Edits to a nanobody directed at an archaeal Roadblock/LAMTOR2 protein

The target was a Roadblock/LAMTOR2 domain-containing protein from Candidatus Thorarchaeota.

Target sequence: MDATIDNEWRMLYANNPKIQAFAVLKDGEVIWVTENFHGLVDSASDLAEATTSMREKIEINSVAYKRVASSPETLIATADNNQGHLLMALVEGSIWVVAWATHDSIPELTVLDLSKTAVQLIHRL

Starting nanobody, numbered sequentially along the chain: QVQLQESGGGLVQAGGSLRLSCAASGSLSRIFFMGWYRQAPGKQREFVAISIGGGTFYAGSVKGRFTISRDNAKNTVYLQMNSLEPEDTAVYYCNVFTTKGDYWGQGTQVTVSA

Predicted starting complex, target first:
Amino acid sequence: MDATIDNEWRMLYANNPKIQAFAVLKDGEVIWVTENFHGLVDSASDLAEATTSMREKIEINSVAYKRVASSPETLIATADNNQGHLLMALVEGSIWVVAWATHDSIPELTVLDLSKTAVQLIHRL
Amino acid sequence: QVQLQESGGGLVQAGGSLRLSCAASGSLSRIFFMGWYRQAPGKQREFVAISIGGGTFYAGSVKGRFTISRDNAKNTVYLQMNSLEPEDTAVYYCNVFTTKGDYWGQGTQVTVSA
Repeated sequence: MDATIDNEWRMLYANNPKIQAFAVLKDGEVIWVTENFHGLVDSASDLAEATTSMREKIEINSVAYKRVASSPETLIATADNNQGHLLMALVEGSIWVVAWATHDSIPELTVLDLSKTAVQLIHRL
Repeated sequence: QVQLQESGGGLVQAGGSLRLSCAASGSLSRIFFMGWYRQAPGKQREFVAISIGGGTFYAGSVKGRFTISRDNAKNTVYLQMNSLEPEDTAVYYCNVFTTKGDYWGQGTQVTVSA
């Protein structure tokens, strides 16, 4: 499981290096996270709730991300002051991938890349 | 193998509308995304619109003018293009993403005259 996730993360980063942090959530808990994204752990249950709510703002590590777009299987939220984008994509069931990308990334293309990684993880976690 | 059948391209005056269709068939793995890209002469292929997991996303240059929709029962994606501009002139490609990767249509020409 950890090696599978690590491999998919490395492939995602190689394809889109503006994505600089990555995590996997299951049942509202972090089951895998890059070292630079440990601040996500305290926010994991709030992120899981955000996938089913229409809440406008999501806070991680005292940074507020405004929901820009969402669907049953995706979420895009953007922070002010060039503090980047938060993106989520559904793997299956209660399993989500979460990424952070630099402010100069294009969120719609970034969530597409993340969603392809999510598909590659189906039935492997 | 997934086969993609595109239709609906053509010549239209600026301000006009076109609707593109793309039906996926063949040996279908689960289809996760369906969308549209385009390539103008001398330019690289660029993203236009995509349908992902019940959501839709658009390139900034087409937001508000183009609408993507999808009929999952027919494995068909549509692109309604309104308020067309000469800059929209391109070959439009249907794209489908499955567990085996991306599949591409042969493209349909859209030409917008001034």

All structures and effects on binding were computed rather than measured.

The first variant changed the binder's phenylalanine 33 to tryptophan and glycine 53 to serine. Phe33, in CDR1, had rested on the target's helical Leu112, Ser115, Lys116 and Val119, while the backbone of Gly53, in CDR2, hydrogen-bonded to target Ser71. The prediction was a large loss in affinity relative to the starting design. No reliable pose emerged, and either larger residue may have crowded the interface.

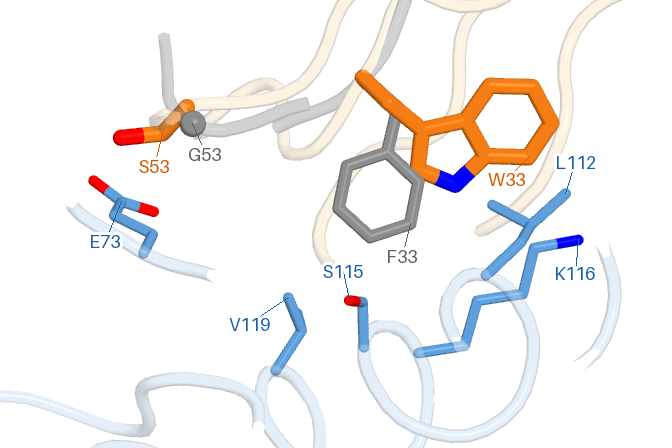
Phenylalanine 33 to tryptophan and glycine 53 to serine, overlaid on the earlier pose near target Glu73, Leu112 and Val119, with old side chains gray, new ones orange and target residues blue. These views use one predicted model apiece and draw its polar contacts as dashes; the discussion ignores those that don't recur across predictions.

The second variant changed isoleucine 52 to serine, at a CDR2 position touching target Leu112. Modelled binding deteriorated sharply, and the binder could not be placed with confidence. A small polar side chain probably covered that leucine poorly.

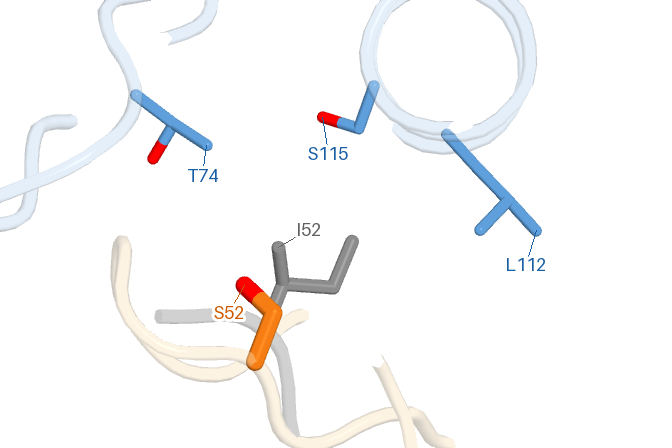
Isoleucine 52 to serine, overlaid on the earlier pose near target Thr74, Leu112 and Ser115.

Next came glycine 53 to valine with phenylalanine 57 to leucine. Besides the Gly53 bond to target Ser71, this involved a CDR2 ring lying against target Ile76, Glu108 and Val111. Much worse binding was predicted, with no dependable pose. The loop may have needed glycine's flexibility, the ring's broad surface, or both.

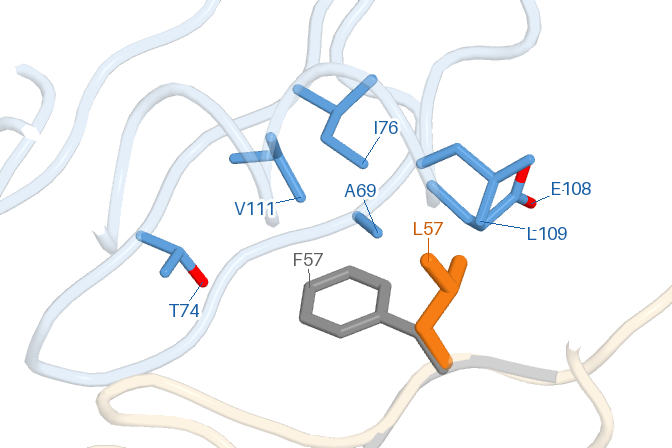
Phenylalanine 57 to leucine, overlaid on the earlier pose near target Ile76, Glu108 and Val111.

The fourth variant changed threonine 99 to arginine in CDR3, where the threonine only grazed target Val119 and Gln120. The binder was expected to bind far more tightly, and this became the running best. Arg99 hydrogen-bonded to the backbone of target Gln120 and Ile122 and leaned on Ile122. Its reach to the end of the helix apparently outweighed the like charge of nearby target Arg124.

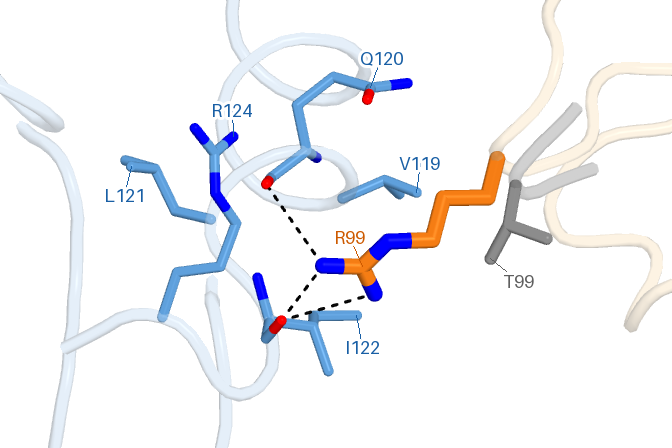
Threonine 99 to arginine, with target Val119, Gln120, Ile122 and Arg124.

The fifth variant combined phenylalanine 97 to tyrosine with arginine 99 to asparagine. Phe97, in CDR3, had covered target Lys116 and Val119, beside the new Arg99 contacts. Predicted affinity matched the running best, which was retained. Tyr97 kept the packing and added a hydrogen bond to target Gln120, perhaps compensating for Asn99, which held only a backbone bond to that residue.

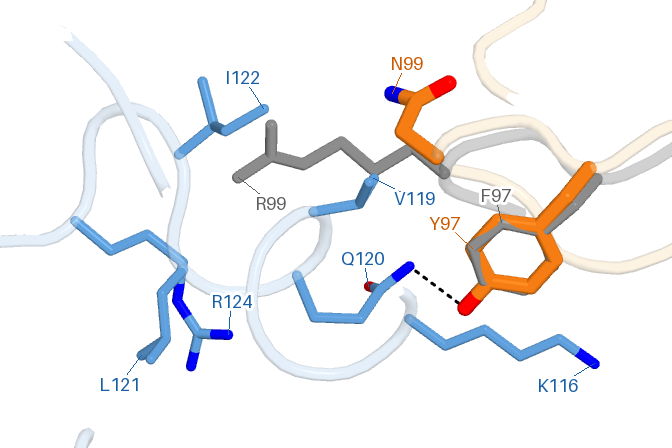
Arginine 99 to asparagine and phenylalanine 97 to tyrosine, with target Lys116, Val119, Gln120 and Ile122.

The sixth variant changed glycine 54 to serine and phenylalanine 57 to tyrosine. Gly54 had brushed target Ser71 and Pro72, and Phe57 had lain on target Ile76, Glu108 and Val111. Computed binding improved, and both edits were carried forward. Ser54 hydrogen-bonded to target Glu73 through backbone and side chain, while Tyr57 kept the ring's packing and bonded to target Thr74. Either hydroxyl could have helped anchor CDR2 to this polar stretch.

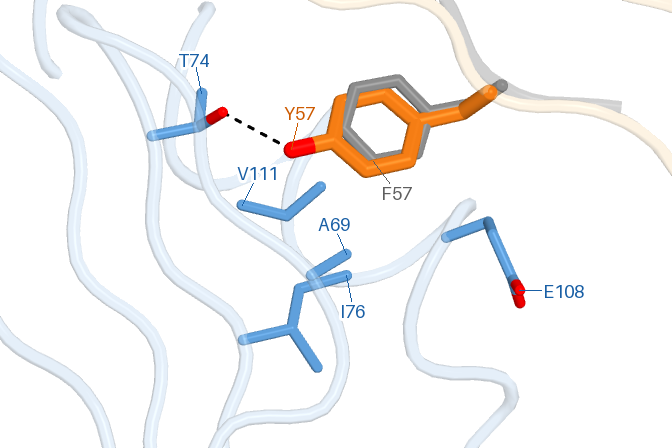
Phenylalanine 57 to tyrosine, with target Thr74, Ile76, Glu108 and Val111.

Phenylalanine 32 to valine was then paired with serine 54 to lysine. Phe32, in CDR1, had contacted target Val119 and Ile122, and Ser54 held target Glu73. The prediction was much weaker binding. The pose shifted, Val32 moved to target Glu73, and Lys54 found no stable partner. The binder's Phe33 and Ile52 also lost helix contacts, suggesting that the pair had unseated the interface.

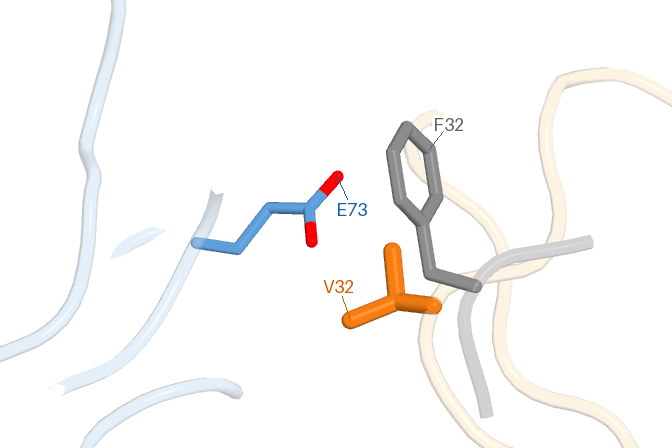
Phenylalanine 32 to valine near target Glu73, with the old binder overlaid on the new pose.

The eighth variant changed phenylalanine 33 to aspartate, replacing the ring that spanned the target helix from Leu112 to Val119. The binder was expected to bind far less tightly and had no credible pose. Burying a charge against this largely nonpolar patch was probably costly, even with target Lys116 nearby.

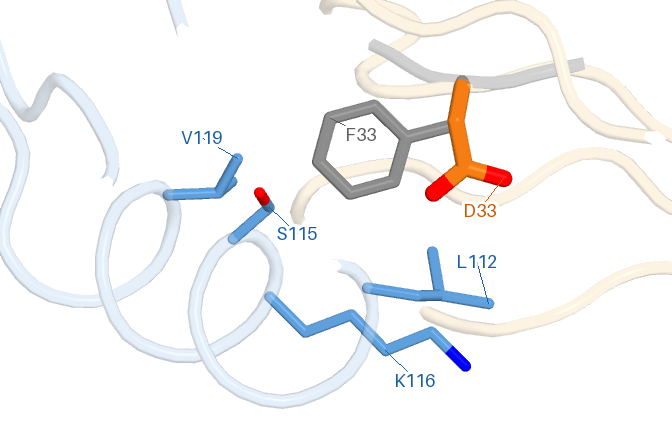
Phenylalanine 33 to aspartate, overlaid on the earlier pose near target Leu112, Lys116 and Val119.

The ninth variant changed isoleucine 50 to methionine, at another CDR2 contact with target Leu112. Predicted affinity was on a par with the running best, and the edit was not kept. Met50 touched the same leucine, so either hydrophobic shape seemed adequate.

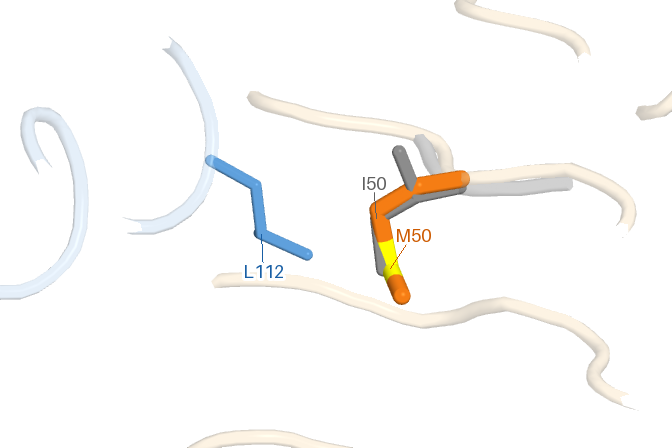
Isoleucine 50 to methionine, with target Leu112.

Serine 54 to threonine came next, with glycine 55 to glutamate. Ser54 had bonded to target Glu73, while Gly55 made only glancing contact with target Ser71 and Glu73. Modelled binding fell steeply. Thr54 preserved the hydrogen bonds and Glu55 lay against target Ser71, so the contacts did not explain the loss. Loop strain or repulsion from target Glu73 was possible.

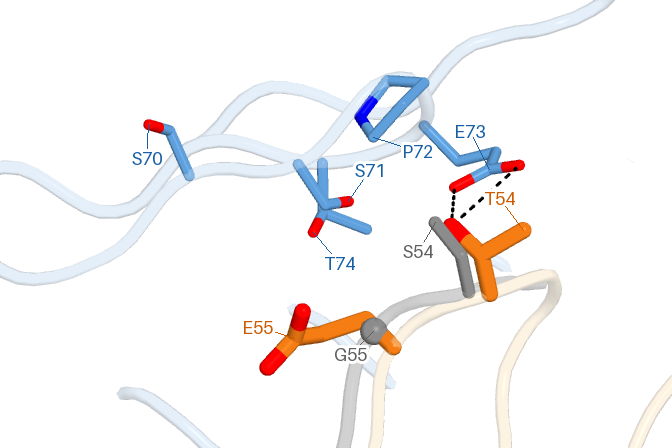
Serine 54 to threonine and glycine 55 to glutamate, with target Ser71, Pro72 and Glu73.

The eleventh variant changed phenylalanine 33 to alanine and tyrosine 57 to phenylalanine, removing the ring on the target helix and the hydroxyl bonded to target Thr74. Essentially no change in binding was predicted, and the running best stood. Ala33 scarcely reached target Leu112, but the binder's Phe47 gained target Ile106 and Glu108, and its Ile52 gained target Val111. This repacking may have offset the losses.

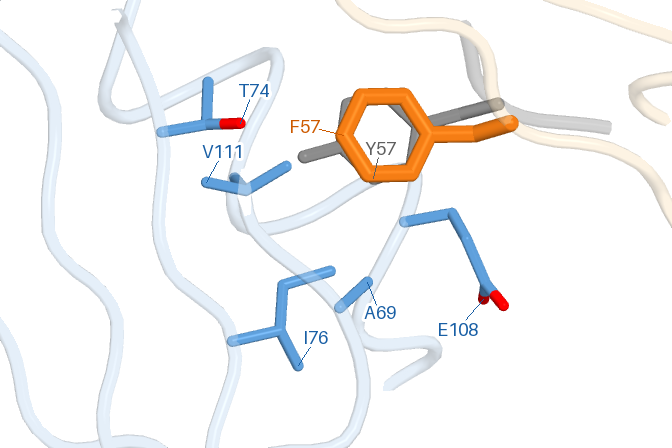
Tyrosine 57 to phenylalanine, with target Ala69, Thr74, Ile76 and Glu108.

The twelfth variant joined phenylalanine 33 to tyrosine with aspartate 102 to leucine. Both old residues had met target Lys116, Phe33 by packing and Asp102, in CDR3, through a salt bridge. The binder was expected to bind much less tightly, and its placement was uncertain. A buried hydroxyl or the missing charge pair could have been responsible.

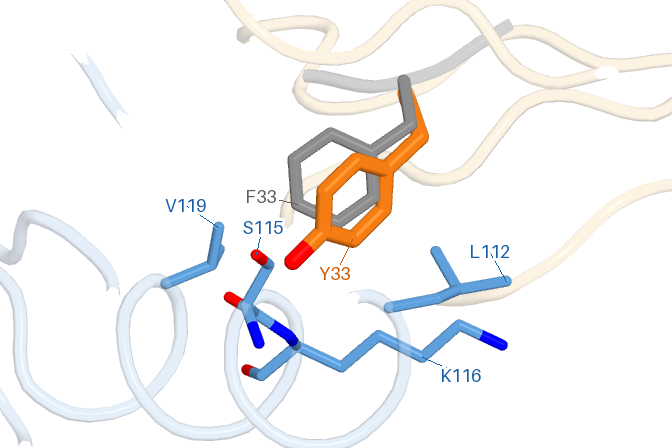
Phenylalanine 33 to tyrosine, overlaid on the earlier pose near target Leu112, Ser115, Lys116 and Val119.

Glycine 55 to glutamine was tried with phenylalanine 97 to glutamate. Gly55 had skimmed target Ser71 and Glu73, and Phe97 had covered target Lys116 and Val119. A large drop in affinity was predicted, without a trustworthy pose. Glutamate probably suited the valine poorly, although restricting the loop at position 55 may also have mattered.

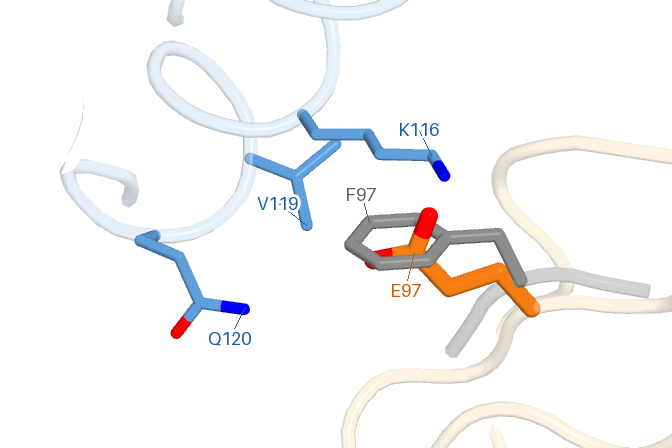
Phenylalanine 97 to glutamate, overlaid on the earlier pose near target Lys116, Val119 and Gln120.

The fourteenth variant changed phenylalanine 32 to arginine, replacing the ring on target Val119 and Ile122. Computed binding deteriorated relative to the running best. Arg32 touched only Val119, and the binder's Arg99 lost its bond to the target Gln120 backbone. The new arginine apparently gave up packing without finding a polar partner.

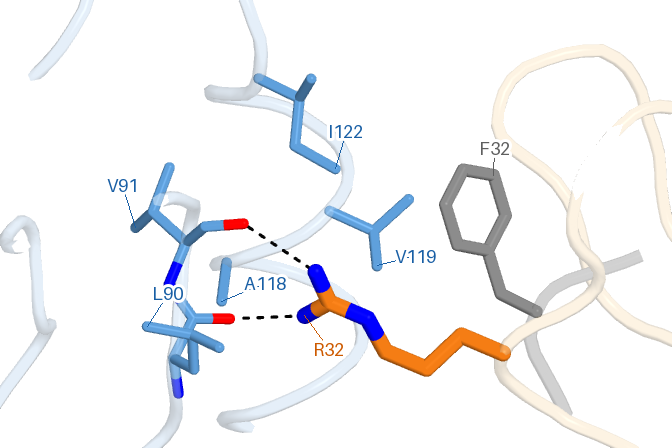
Phenylalanine 32 to arginine, with target Leu90, Val91, Val119 and Ile122.

The fifteenth variant combined phenylalanine 32 to arginine with phenylalanine 33 to leucine, replacing adjacent rings that shared target Val119. Better binding was predicted, and this became the running best. Leu33 lay on target Ser115, Lys116 and Val119, and Arg32 now hydrogen-bonded to the backbone of target Leu90 and Val91, although the binder's Arg99 lost bonds to the helix. Since Arg32 alone had been unfavorable, leucine made the difference, perhaps by letting the arginine reach that strand.

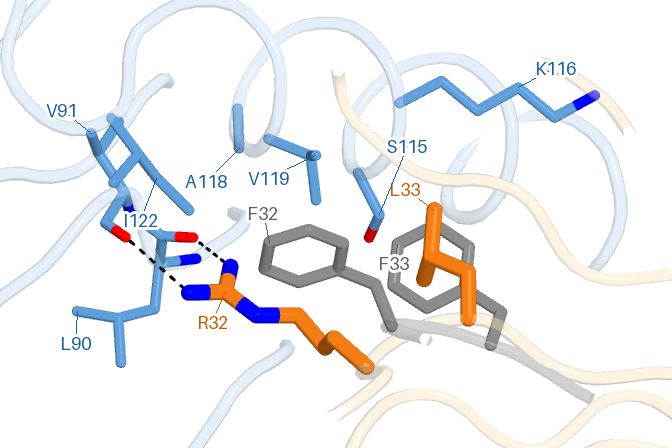
Phenylalanine 33 to leucine and phenylalanine 32 to arginine, with target Leu90, Val91, Lys116 and Val119.

Serine 54 to isoleucine was then combined with phenylalanine 97 to isoleucine. The old residues had bonded to target Glu73 and covered target Lys116 and Val119, respectively. The binder was expected to bind far more weakly, and no pose was convincing. Losing the hydroxyl, the flat ring or both probably explained this.

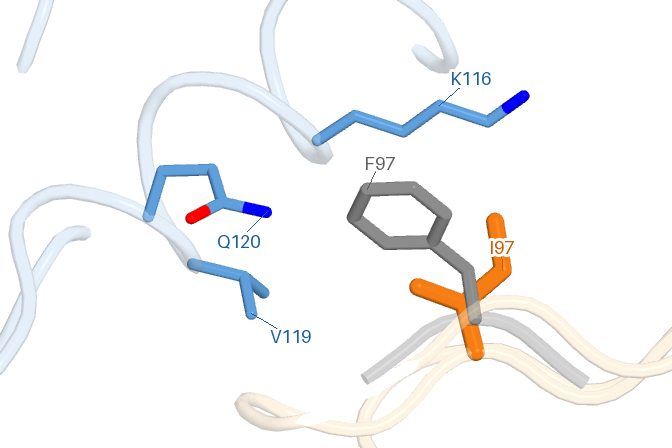
Phenylalanine 97 to isoleucine, overlaid on the earlier pose near target Lys116, Val119 and Gln120.

The seventeenth variant changed phenylalanine 97 to tryptophan, enlarging the ring on target Lys116 and Val119. Predicted affinity stayed level, and the running best was unchanged. Trp97 also reached target Gln120, but the binder's Leu33 lost target Val119, so the changes may have cancelled.

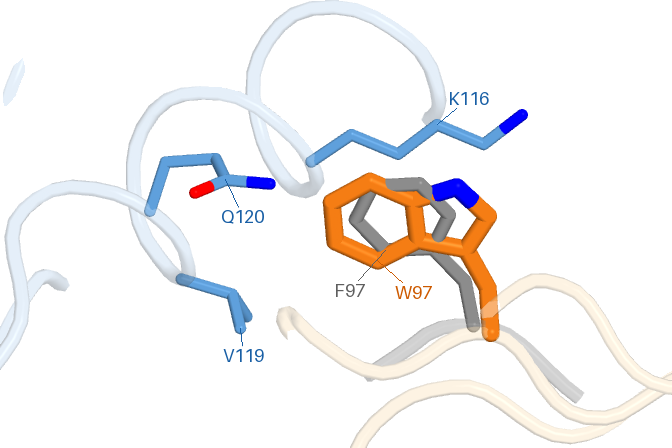
Phenylalanine 97 to tryptophan, with target Lys116, Val119 and Gln120.

The best design overall was the fifteenth variant, carrying Arg32, Leu33, Ser54, Tyr57 and Arg99. Its interface was modelled confidently, and it was predicted to bind far better than the starting nanobody.

Final sequence: QVQLQESGGGLVQAGGSLRLSCAASGSLSRIRLMGWYRQAPGKQREFVAISIGSGTYYAGSVKGRFTISRDNAKNTVYLQMNSLEPEDTAVYYCNVFTRKGDYWGQGTQVTVSA

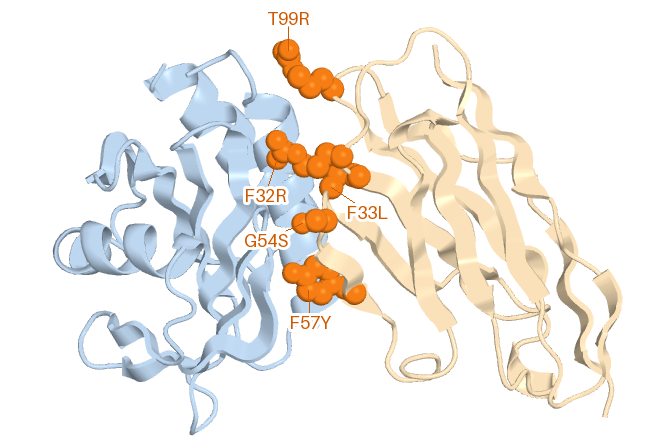
The final complex, with the target pale blue, the binder pale orange and side chains differing from the start as orange spheres.

The predictions favored nonpolar cover along the target helix from Glu108 to Val119, supplied by binder Phe47, isoleucine or methionine at 50, Ile52, Leu33 and aromatic rings at 57 and 97. Around it they favored polar contacts: binder Ser54 with Tyr57 toward target Glu73 and Thr74, Arg99 near the helix end, and Arg32 toward the backbone of target Leu90 and Val91, the last only alongside Leu33. They disfavored serine at binder position 52 and aspartate at 33. Replacing Gly53, Gly55, Ser54 or Asp102, enlarging residue 33, shrinking residue 32, and removing the ring at 57 or 97 also fared badly, though only in paired edits that left the individual causes unresolved.